# Interface mutations in a minibinder against a stress-response A/B barrel protein

The target is the stress-response A/B barrel domain-containing protein from Verrucomicrobiota.

Target sequence: MKKYLLLAFTALLSSCATIAPPAKSGTVDHVVMFWQKNPGNQEDRKKITDAMDRLRVIEGVQFLDYGTAVSSDRPVVDDSFDVALLVRFTDVAALHAYEADPRHVKEVKEVLLPLTKKIQVYDFTR

Starting binder sequence: MDELIEKIIEKGIKEVLKRYPDLKDYDVEKYELIDVEEGEDYFIVEFNAFLRDKSGKVEVYFIVVGVKKDPDTGEIVNLFSFVGKEELEQ

Modelled complex:
């Protein structure tokens, strides 16, 4: 009797772990690489990532996350940036609305332009 | 300075026309500067662009251009632009 209960519980756990839903067709990922004026400066990095956290509230942001470069000796890996940002939108129109938002303009003016020396953008769709 | 700002505006409009598919074939009628903010190594330029569509209708677009410059030479090293939300309509 305890054997059957344990087996059923194990099967349920296996089922629960199988699927993460894929991003829908037509969604846009907005990828931005930032090079800091002061490379590797942790205080400046925190200001930049705090600004990114504040951007999460803008309508149309489905997903927003950021991170730092993974060091690599591989020639094809560009590990020269300080912060990478990923933001996901329903479509290109939602991306453009996010960019237009006064809160986005504020973070660009007050944090991102003053603290970075270079920005590189990659937008892609499904 | 005025000449530099005009170049920034013109490059910003060209980037918007390329990036926004619905505006690709629009012609520039005119533009009106709203604001310039200059920092140590950057500009922010805000302006209205009056863009003429294929039918001859003129539409107004608020455009924001961010510029990184070399603080030693003044050379523009990074430029991006986007259509912004107009703050005052009425």
């Amino acid at each position: 009797m305890k054997k059957y209960l344990l087996l059923a519980f194990t099967a349920l756990l296996s089922s629960c772990a199988t699927i993460a839903p894929p991003a829908k067709s037509g969604t846009v990922d907005h990828v931005v690489m930032f090079w800091q004026k002061n490379p590797g400066n942790q205080e400046d990095r925190k200001k930049i990532t705090d600004a990114m956290d504040r951007l999460r509230v803008i309508e149309g942001v489905q997903f927003l996350d950021y991170g730092t470069a993974v060091s690599s000796d591989r020639p094809v890996v560009d590990d020269s940036f300080d912060v990478a940002l990923l933001v996901r939108f329903t479509d290109v129109a939602a991306l453009h609305a996010y960019e237009a938002d006064p809160r986005h303009v504020k973070e660009v003016k007050e944090v991102l332009l003053p603290l970075t020396k270079k920005i590189q953008v990659y937008d892609f769709t499904r | 300075m005025d000449e530099l700002i005009e170049k920034i505006i013109e490059k910003g409009i060209k980037e918007v026309l390329k990036r926004y598919p619905d505006l690709k074939d629009y012609d520039v009628e005119k533009y009106e500067l709203i604001d310039v903010e200059e920092g140590e190594d950057y500009f922010i330029v805000e302006f209205n662009a009056f863009l003429r569509d294929k039918s001859g209708k003129v539409e107004v677009y608020f455009i924001v251009v961010g510029v990184k410059k070399d603080p030693d030479t003044g050379e523009i090293v990074n430029l991006f632009s986007f259509v912004g939300k107009e703050e005052l309509e009425q």

Every structure described here is a computed model, and every verdict on binding is read from a predicted interface, not from a measurement.

## Strand 3 and strand 4 of the binder

Round 1 applies K68R + F82H + G84R to the starting binder. K68, in strand 3, packs on the target's L113 and K117 and H-bonds to the backbone of L113 and T116, although the target's like-charged K37 is close. F82, in strand 4, packs on the target's E99, A100, H104 and V105. G84, in the same strand, only grazes A100.

With K68R + F82H + G84R, the association of this binder with the target is predicted to deteriorate badly, so the starting binder remains the working design. R68 keeps the contacts of K68 and adds an H-bond to T116. H82 retains only A100, and R84 finds no steady partner. The pose also shifts. The lost packing at position 82 is a plausible contributor, but the three mutations cannot be separated here.

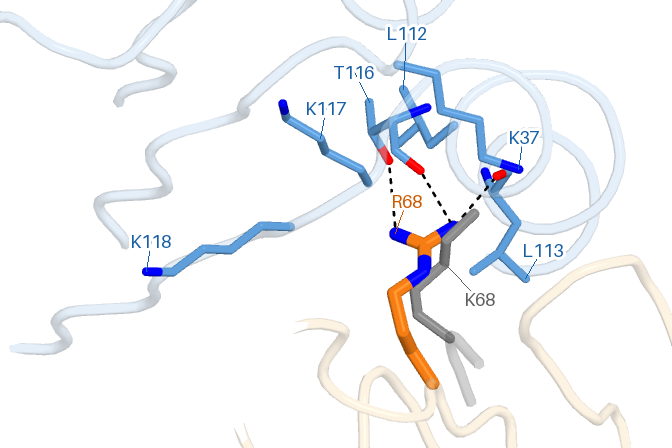
*K68R in close-up, with the old side chain in gray, the new one in orange and the target's K37, L112, L113, T116, K117 and K118 in blue. The close-ups each come from a single predicted structure, whose polar contacts are dashed; the text goes by what most predictions agree on, which may be fewer bonds.*

Round 2 makes G84R alone, replacing a glycine that has only slight contact with the target's A100.

If you make G84R in this binder, predicted binding to the target goes down, and G84 stays. R84 reaches no further than a light touch on A100 and P102. Elsewhere, the binder's R19 gains packing on the target's H96, while K85 loses its packing on A100. These small changes do not clearly explain the drop.

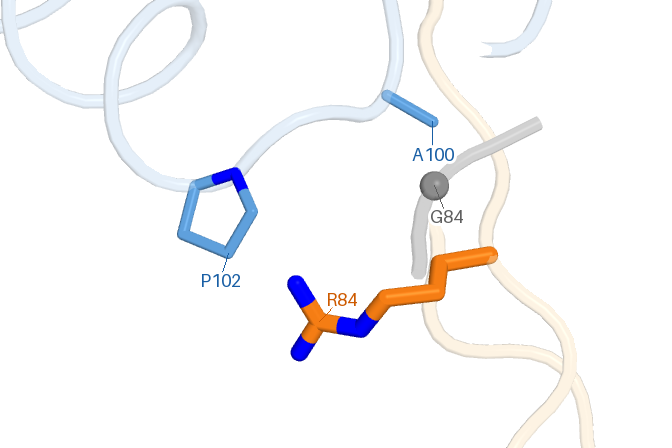
*G84R in close-up, with the target's A100 and P102.*

Round 3 makes F82A, removing the ring that packs on the target's E99, A100, H104 and V105.

For the F82A variant, the interface with the target is predicted to bind worse, and F82 stays in the working design. A82 still packs on E99 and A100 but no longer reaches H104 or V105. V64 of the binder picks up V105, and K85 loses A100. The likely reason is size: alanine is too small to cover the surface that phenylalanine covers.

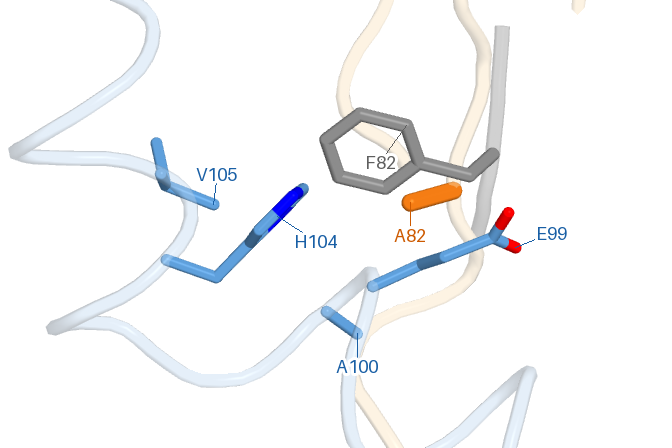
*F82A in close-up, with the target's E99, A100, H104 and V105.*

## Helix 1, its loop and the neighboring strands

Round 4 combines R19K + Y20T + E46Y. R19, in helix 1, forms salt bridges with the target's E99 and D123. Y20, in a loop, packs on the target's H96. E46, in strand 2, lightly touches V105 and K109.

After R19K + Y20T + E46Y, the binder is predicted to hold on to the target more loosely than the working design does, and none of the three is kept. K19 still pairs with E99 and now packs on H96, but it loses D123. T20 has no steady contact, while Y46 H-bonds to K109. The pose shifts, and F82 loses E99. Threonine has no aromatic ring to offer H96, which may matter, though the cause cannot be isolated.

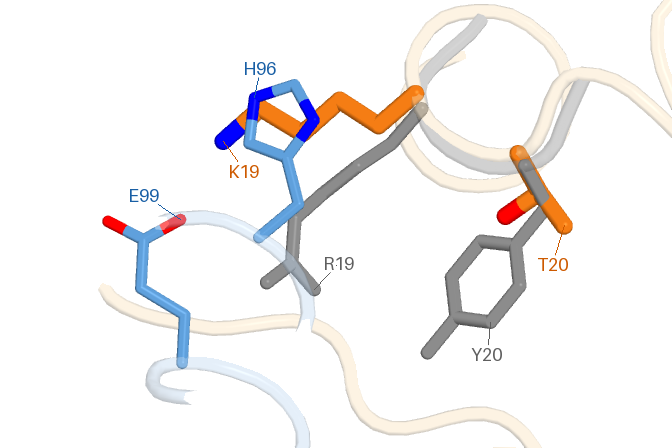
*R19K and Y20T in close-up, with the old binder laid onto the new pose and the target's H96 and E99 shown.*

Round 5 combines R19P + E37R + Y42V + E46N. Besides R19 and E46, described above, it alters E37 in strand 1, which lightly touches the target's K109, and Y42 in strand 2, which packs on L113 and P114.

With R19P + E37R + Y42V + E46N, the association is predicted to deteriorate sharply, and the working design is unchanged. The model gives no dependable placement for this variant, so there are no new contacts to interpret. One possible factor is R37, which would bring a positive charge toward the target's positive K109.

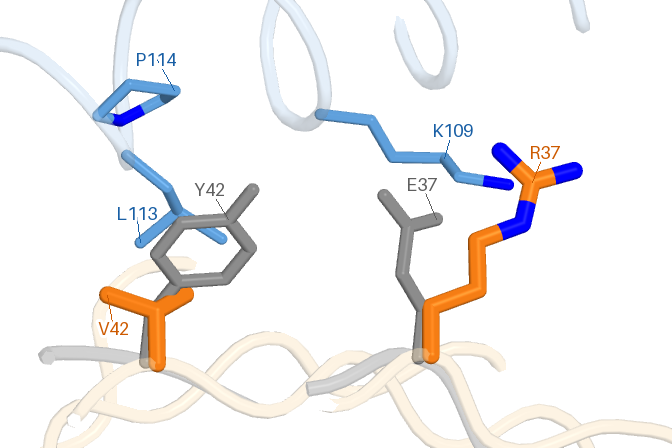
*E37R and Y42V in close-up, with the variant laid onto the earlier design's pose and the target's K109, L113 and P114 shown.*

Round 6 makes G84W, returning to the glycine that grazes the target's A100.

If you make G84W in this binder, binding to the target is expected to go down, and G84 remains. Yet W84 packs on A100 and V105 and H-bonds to the backbone of A100, and R19 gains contact with H96. The one visible loss is K85's packing on A100. The contacts do not account for this result.

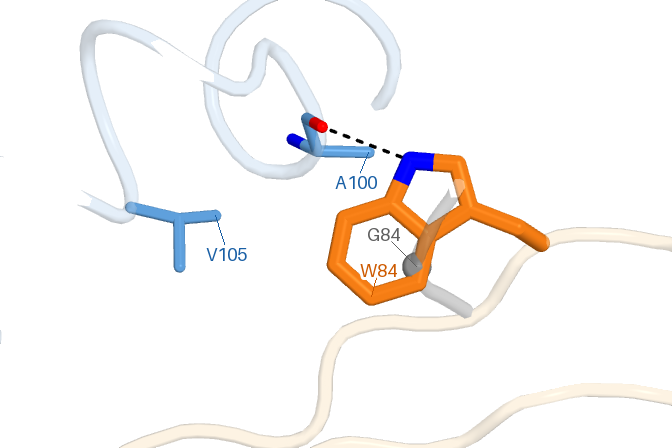
*G84W in close-up, with the old binder laid onto the new pose and the target's A100 and V105 shown.*

## Strand 3, the 41 loop and the strand 4 aromatics

Round 7 combines E37D + K68R + G84R. The old residues are the lightly placed E37 and G84, and K68 with its packing and backbone H-bonds at the target's L113, T116 and K117.

For the E37D + K68R + G84R variant, the interface with the target is predicted to bind better, and all three mutations enter the working design. R68 keeps the backbone H-bonds, adds one to T116 and packs on K117. D37 and R84 still make only light contact. The binder's unchanged D35 gains a salt bridge with the target's K109, an attraction that may help. G84R alone is predicted to weaken binding, but the contributions of the other two remain unresolved.

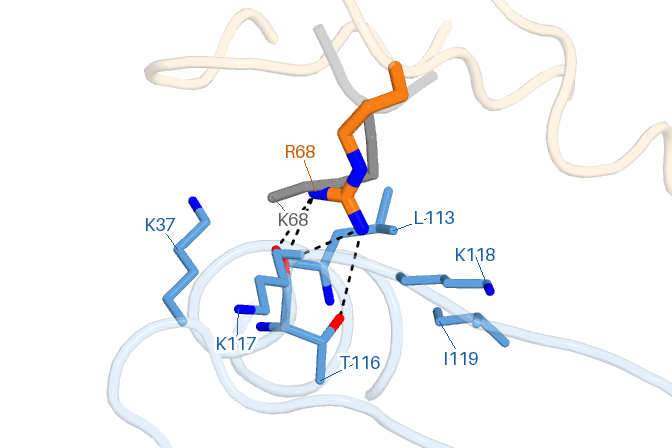
*K68R in close-up, with the target's K37, L113, T116, K117, K118 and I119.*

Round 8 combines D41K + I44F + R68Q + F80M. D41, in a loop, forms a salt bridge with the target's K37. I44, in strand 2, packs on K109 and L113. R68 has the contacts just described, and F80, in strand 4, packs on V108.

After D41K + I44F + R68Q + F80M, the binder is predicted to hold on to the target far more loosely than the working design does, and all four are dropped. No reliable pose emerges. K41 would replace an attraction to the target's K37 with a repulsion, which is one possible contributor among four.

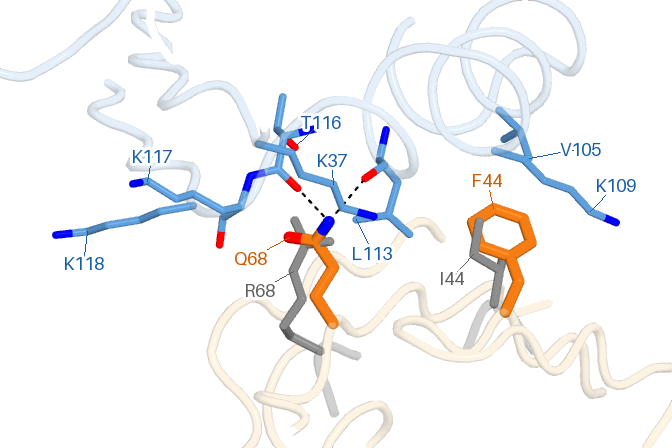
*R68Q and I44F in close-up, with the target's K37, V105, K109, L113, T116, K117 and K118.*

Round 9 makes F82H alone. In the current working design, F82 packs on the target's E99, A100 and H104.

With F82H, the association of this binder with the target is predicted to deteriorate markedly, and F82 stays. H82 H-bonds to the backbone of A100 and packs on P102 and V105, but Y20 loses H96, D35 loses K109 and Y42 loses P114. Histidine's smaller, more polar ring probably packs less well here than phenylalanine's.

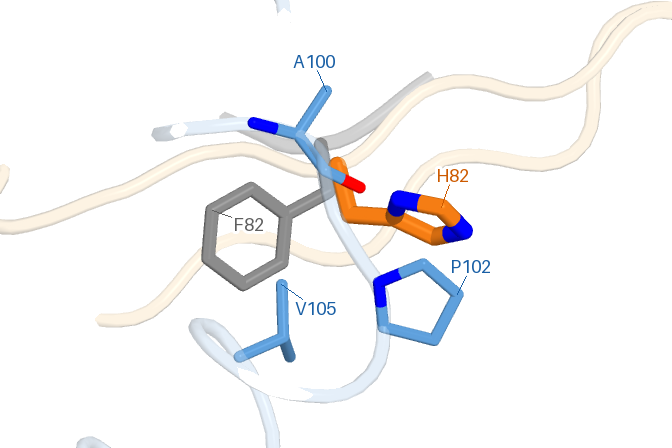
*F82H in close-up, with the old binder laid onto the new pose and the target's A100, P102 and V105 shown.*

Round 10 combines D41E + E46R + R68K + F82W. D41 pairs with the target's K37, E46 now forms a salt bridge with K109, and R68 and F82 keep the contacts already given.

If you make D41E + E46R + R68K + F82W in this binder, predicted binding to the target goes down steeply, and the working design stands. Again the model finds no trustworthy pose. R46 would set a positive charge near K109, a plausible but unisolated penalty.

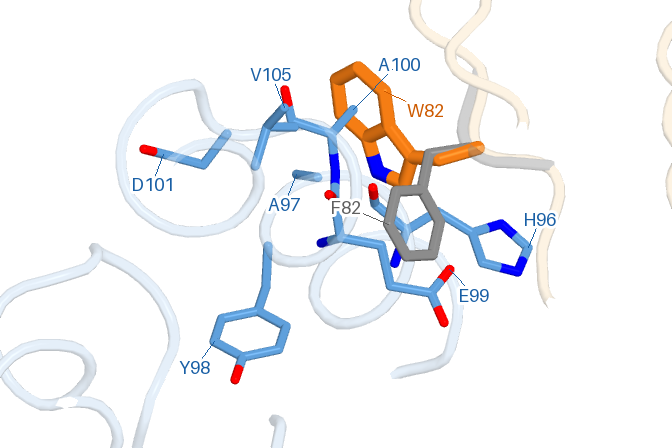
*F82W in close-up, with the variant laid onto the earlier design's pose and the target's H96, A97, Y98, E99, A100, D101 and V105 shown.*

## Strand 1, strand 2 and the end of strand 4

Round 11 makes D35E in strand 1, where D35 forms a salt bridge with the target's K109.

For the D35E variant, the interface with the target is predicted to bind better, and E35 joins the working design. E35 keeps the salt bridge, D37 now forms one with K109 too, and R84 packs on A100. Two acids meeting the same lysine probably strengthen the charge attraction.

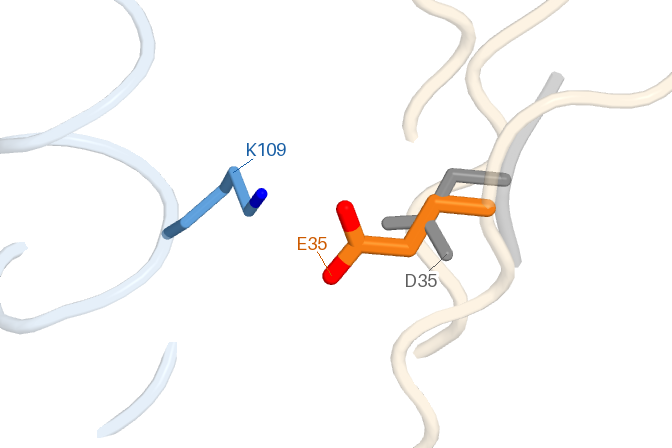
*D35E in close-up, with the target's K109.*

Round 12 combines L79M + F80N + R84K, all in strand 4. L79 packs on the target's L113, F80 packs on V108, and R84 packs on A100 and H-bonds to its backbone.

After L79M + F80N + R84K, the binder is predicted to hold on to the target much more loosely than the working design does, and none is kept. M79 and N80 make no steady contact, and K84 only brushes A100. Polar asparagine is a poor match for V108, which may be part of the cause.

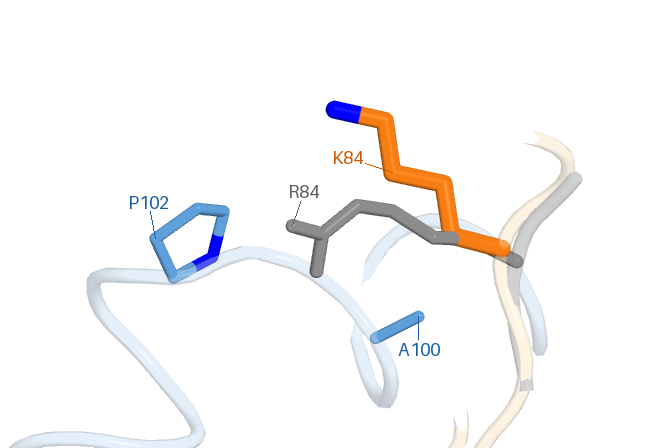
*R84K in close-up, with the target's A100 and P102.*

Round 13 makes I44V in strand 2, where I44 packs on the target's K109 and L113.

With I44V, the association of this binder with the target is predicted to improve, and V44 is carried forward. V44 packs on K109 but not L113. Meanwhile, D37 adds packing on K109, and Y42 H-bonds to that residue's backbone. The smaller side chain may make room for these neighbors.

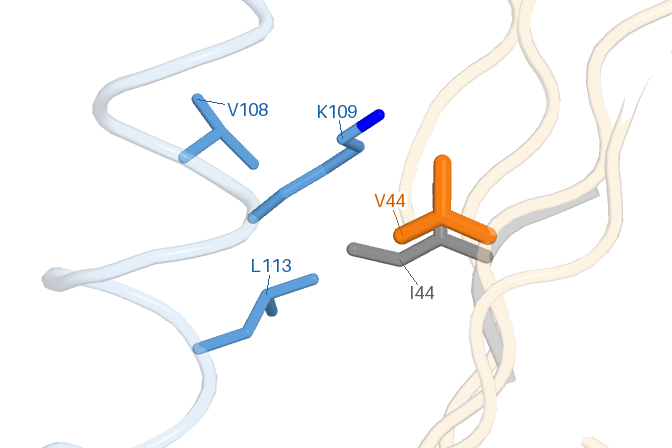
*I44V in close-up, with the target's V108, K109 and L113.*

## Helix 1 and the face of the sheet

Round 14 combines R19E + R68L + F82M. R19 now H-bonds to the target's H96 and forms a salt bridge with E99. R68 H-bonds to the backbone of T116 and packs on K117, and F82 packs on E99, A100 and H104.

If you make R19E + R68L + F82M in this binder, binding to the target is predicted to go down sharply, and the working design is retained. E19 sits near the like-charged E99 and D123. L68 packs on L113, T116 and K118 without an H-bond, and M82 exchanges H104 for V105. E35 also loses K109. Repulsion at position 19 is a likely contributor, not a proven one.

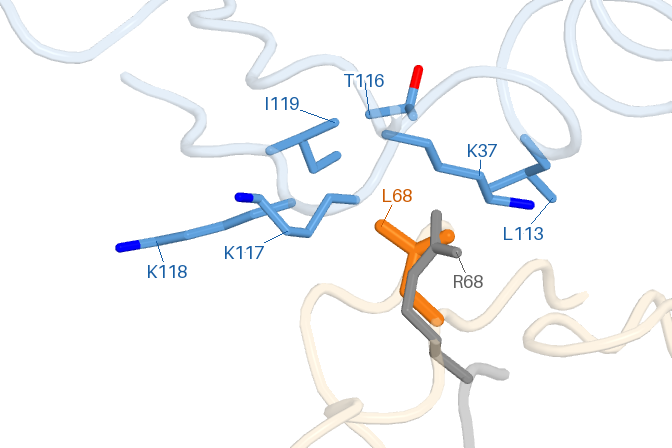
*R68L in close-up, with the target's K37, L113, T116, K117, K118 and I119.*

Round 15 combines R19A + E40L + V64M + R68K. R19 and R68 have the contacts just listed, E40 lightly touches the target's K37 from a loop, and V64, in strand 3, packs on V105.

For the R19A + E40L + V64M + R68K variant, the interface with the target is predicted to bind much worse, and nothing is carried over. A19 and L40 have no steady contact, whereas M64 still packs on V105 and K68 keeps its backbone H-bonding. Alanine cannot answer the charge of E99, which may explain part of the loss.

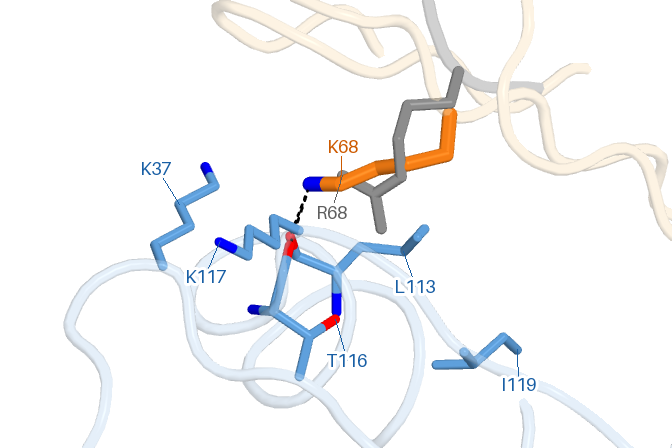
*R68K in close-up, with the target's K37, L113, T116, K117 and I119.*

Round 16 combines Y42W + F43V + G66F + V83A. Y42 packs on the target's L113 and P114 and H-bonds to the backbone of K109. F43, in strand 2, and G66, in strand 3, have no steady target contact, and V83, in strand 4, grazes A100.

After Y42W + F43V + G66F + V83A, the binder is predicted to hold on to the target more tightly than the previous working design does, and all four are adopted. W42 keeps L113 and P114 but loses the H-bond. F66 packs on V105, V108, K109 and L113. This new aromatic contact with a largely nonpolar patch is the most visible gain, though the mutations are not tested separately.

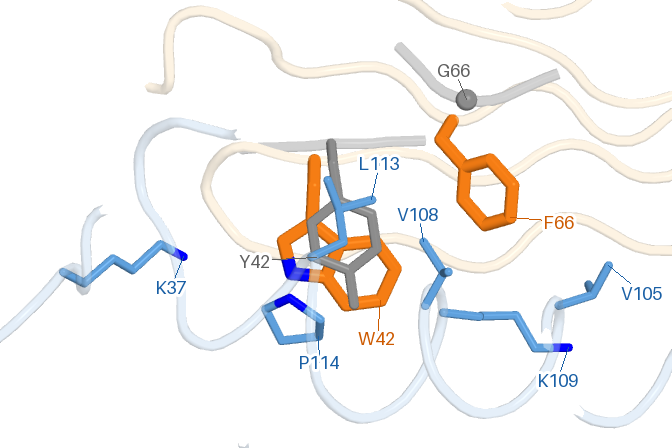
*Y42W and G66F in close-up, with the target's K37, V105, V108, K109, L113 and P114.*

## Acidic side chains near the target's K109

Round 17 makes E46Q in strand 2, where E46 forms a salt bridge with K109.

With E46Q, the association of this binder with the target is predicted to hold about level, and the working design keeps E46. Q46 lightly touches V105 and K109 without the salt bridge. E35 and D37 also pair with K109, which may be why the loss is tolerated.

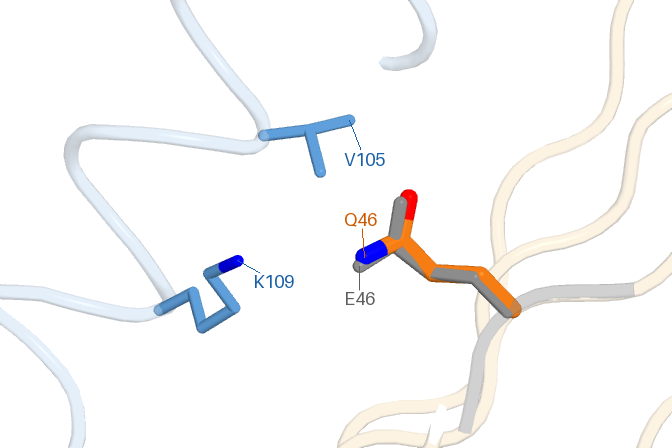
*E46Q in close-up, with the target's V105 and K109.*

Round 18 makes D37W in strand 1, where D37 both packs on K109 and forms a salt bridge with it.

If you make D37W in this binder, predicted binding to the target goes down, and D37 stays. W37 still packs on K109, but its salt bridge is gone, and so is that of E35. Losing this charge pairing is the probable reason.

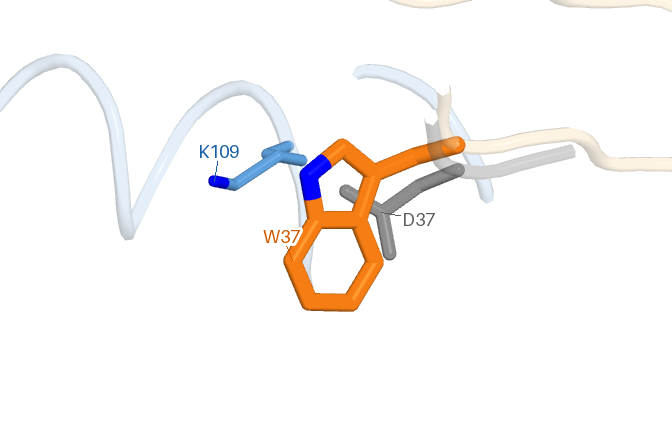
*D37W in close-up, with the target's K109.*

## The final complex

The overall best is the working design from round 16, which is predicted to bind far better than the starting binder. It carries D35E, E37D, Y42W, F43V, I44V, G66F, K68R, V83A and G84R.

Final binder sequence: MDELIEKIIEKGIKEVLKRYPDLKDYDVEKYELIEVDEGEDWVVVEFNAFLRDKSGKVEVYFIVVFVRKDPDTGEIVNLFSFARKEELEQ

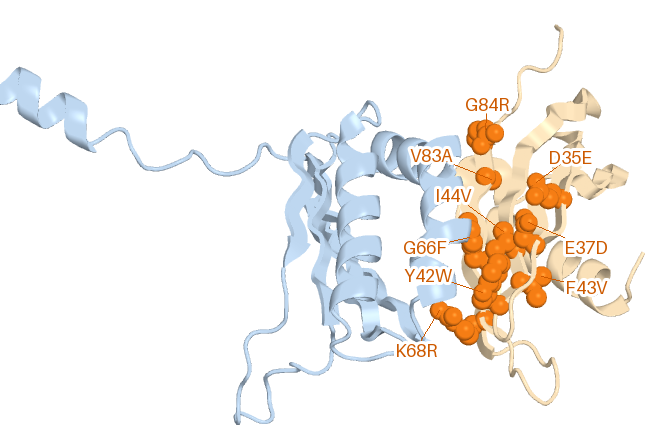
*The whole final complex, with the target in pale blue, the binder in pale orange and the side chains that differ from the start as orange spheres.*

## What this target wants from a binder

The predictions favor phenylalanine at position 82, against the target's E99, A100 and H104. Alanine and histidine each lower predicted binding when tested alone, and methionine and tryptophan appear only in losing combinations. Aromatic side chains also seem suited to positions 42, 66 and 80, facing the nonpolar surface around V105, V108, L113 and P114, although the support there comes from combined mutations.

Around the target's K109, the predictions favor acids at positions 35 and 37. Glutamate is preferred to aspartate at 35, and tryptophan is unfavorable at 37. Position 46 is more forgiving, since glutamine does about as well as glutamate. At position 44, valine is preferred to isoleucine.

Arginine at position 19 answers the target's E99, and every replacement tried there falls in a losing combination. The same holds for D41, which pairs with K37, and for Y20, which packs on H96. Position 68 appears to want a long, positively charged side chain that can H-bond to the backbone near T116, but whether arginine truly beats lysine is unresolved. Position 84 is also uncertain: arginine and tryptophan each hurt when introduced alone into the starting binder, yet arginine belongs to the final design.

What the predictions advise against is shrinking the ring at 82, removing the acids that meet K109, or placing like charges opposite the target's charged residues without compensating contacts.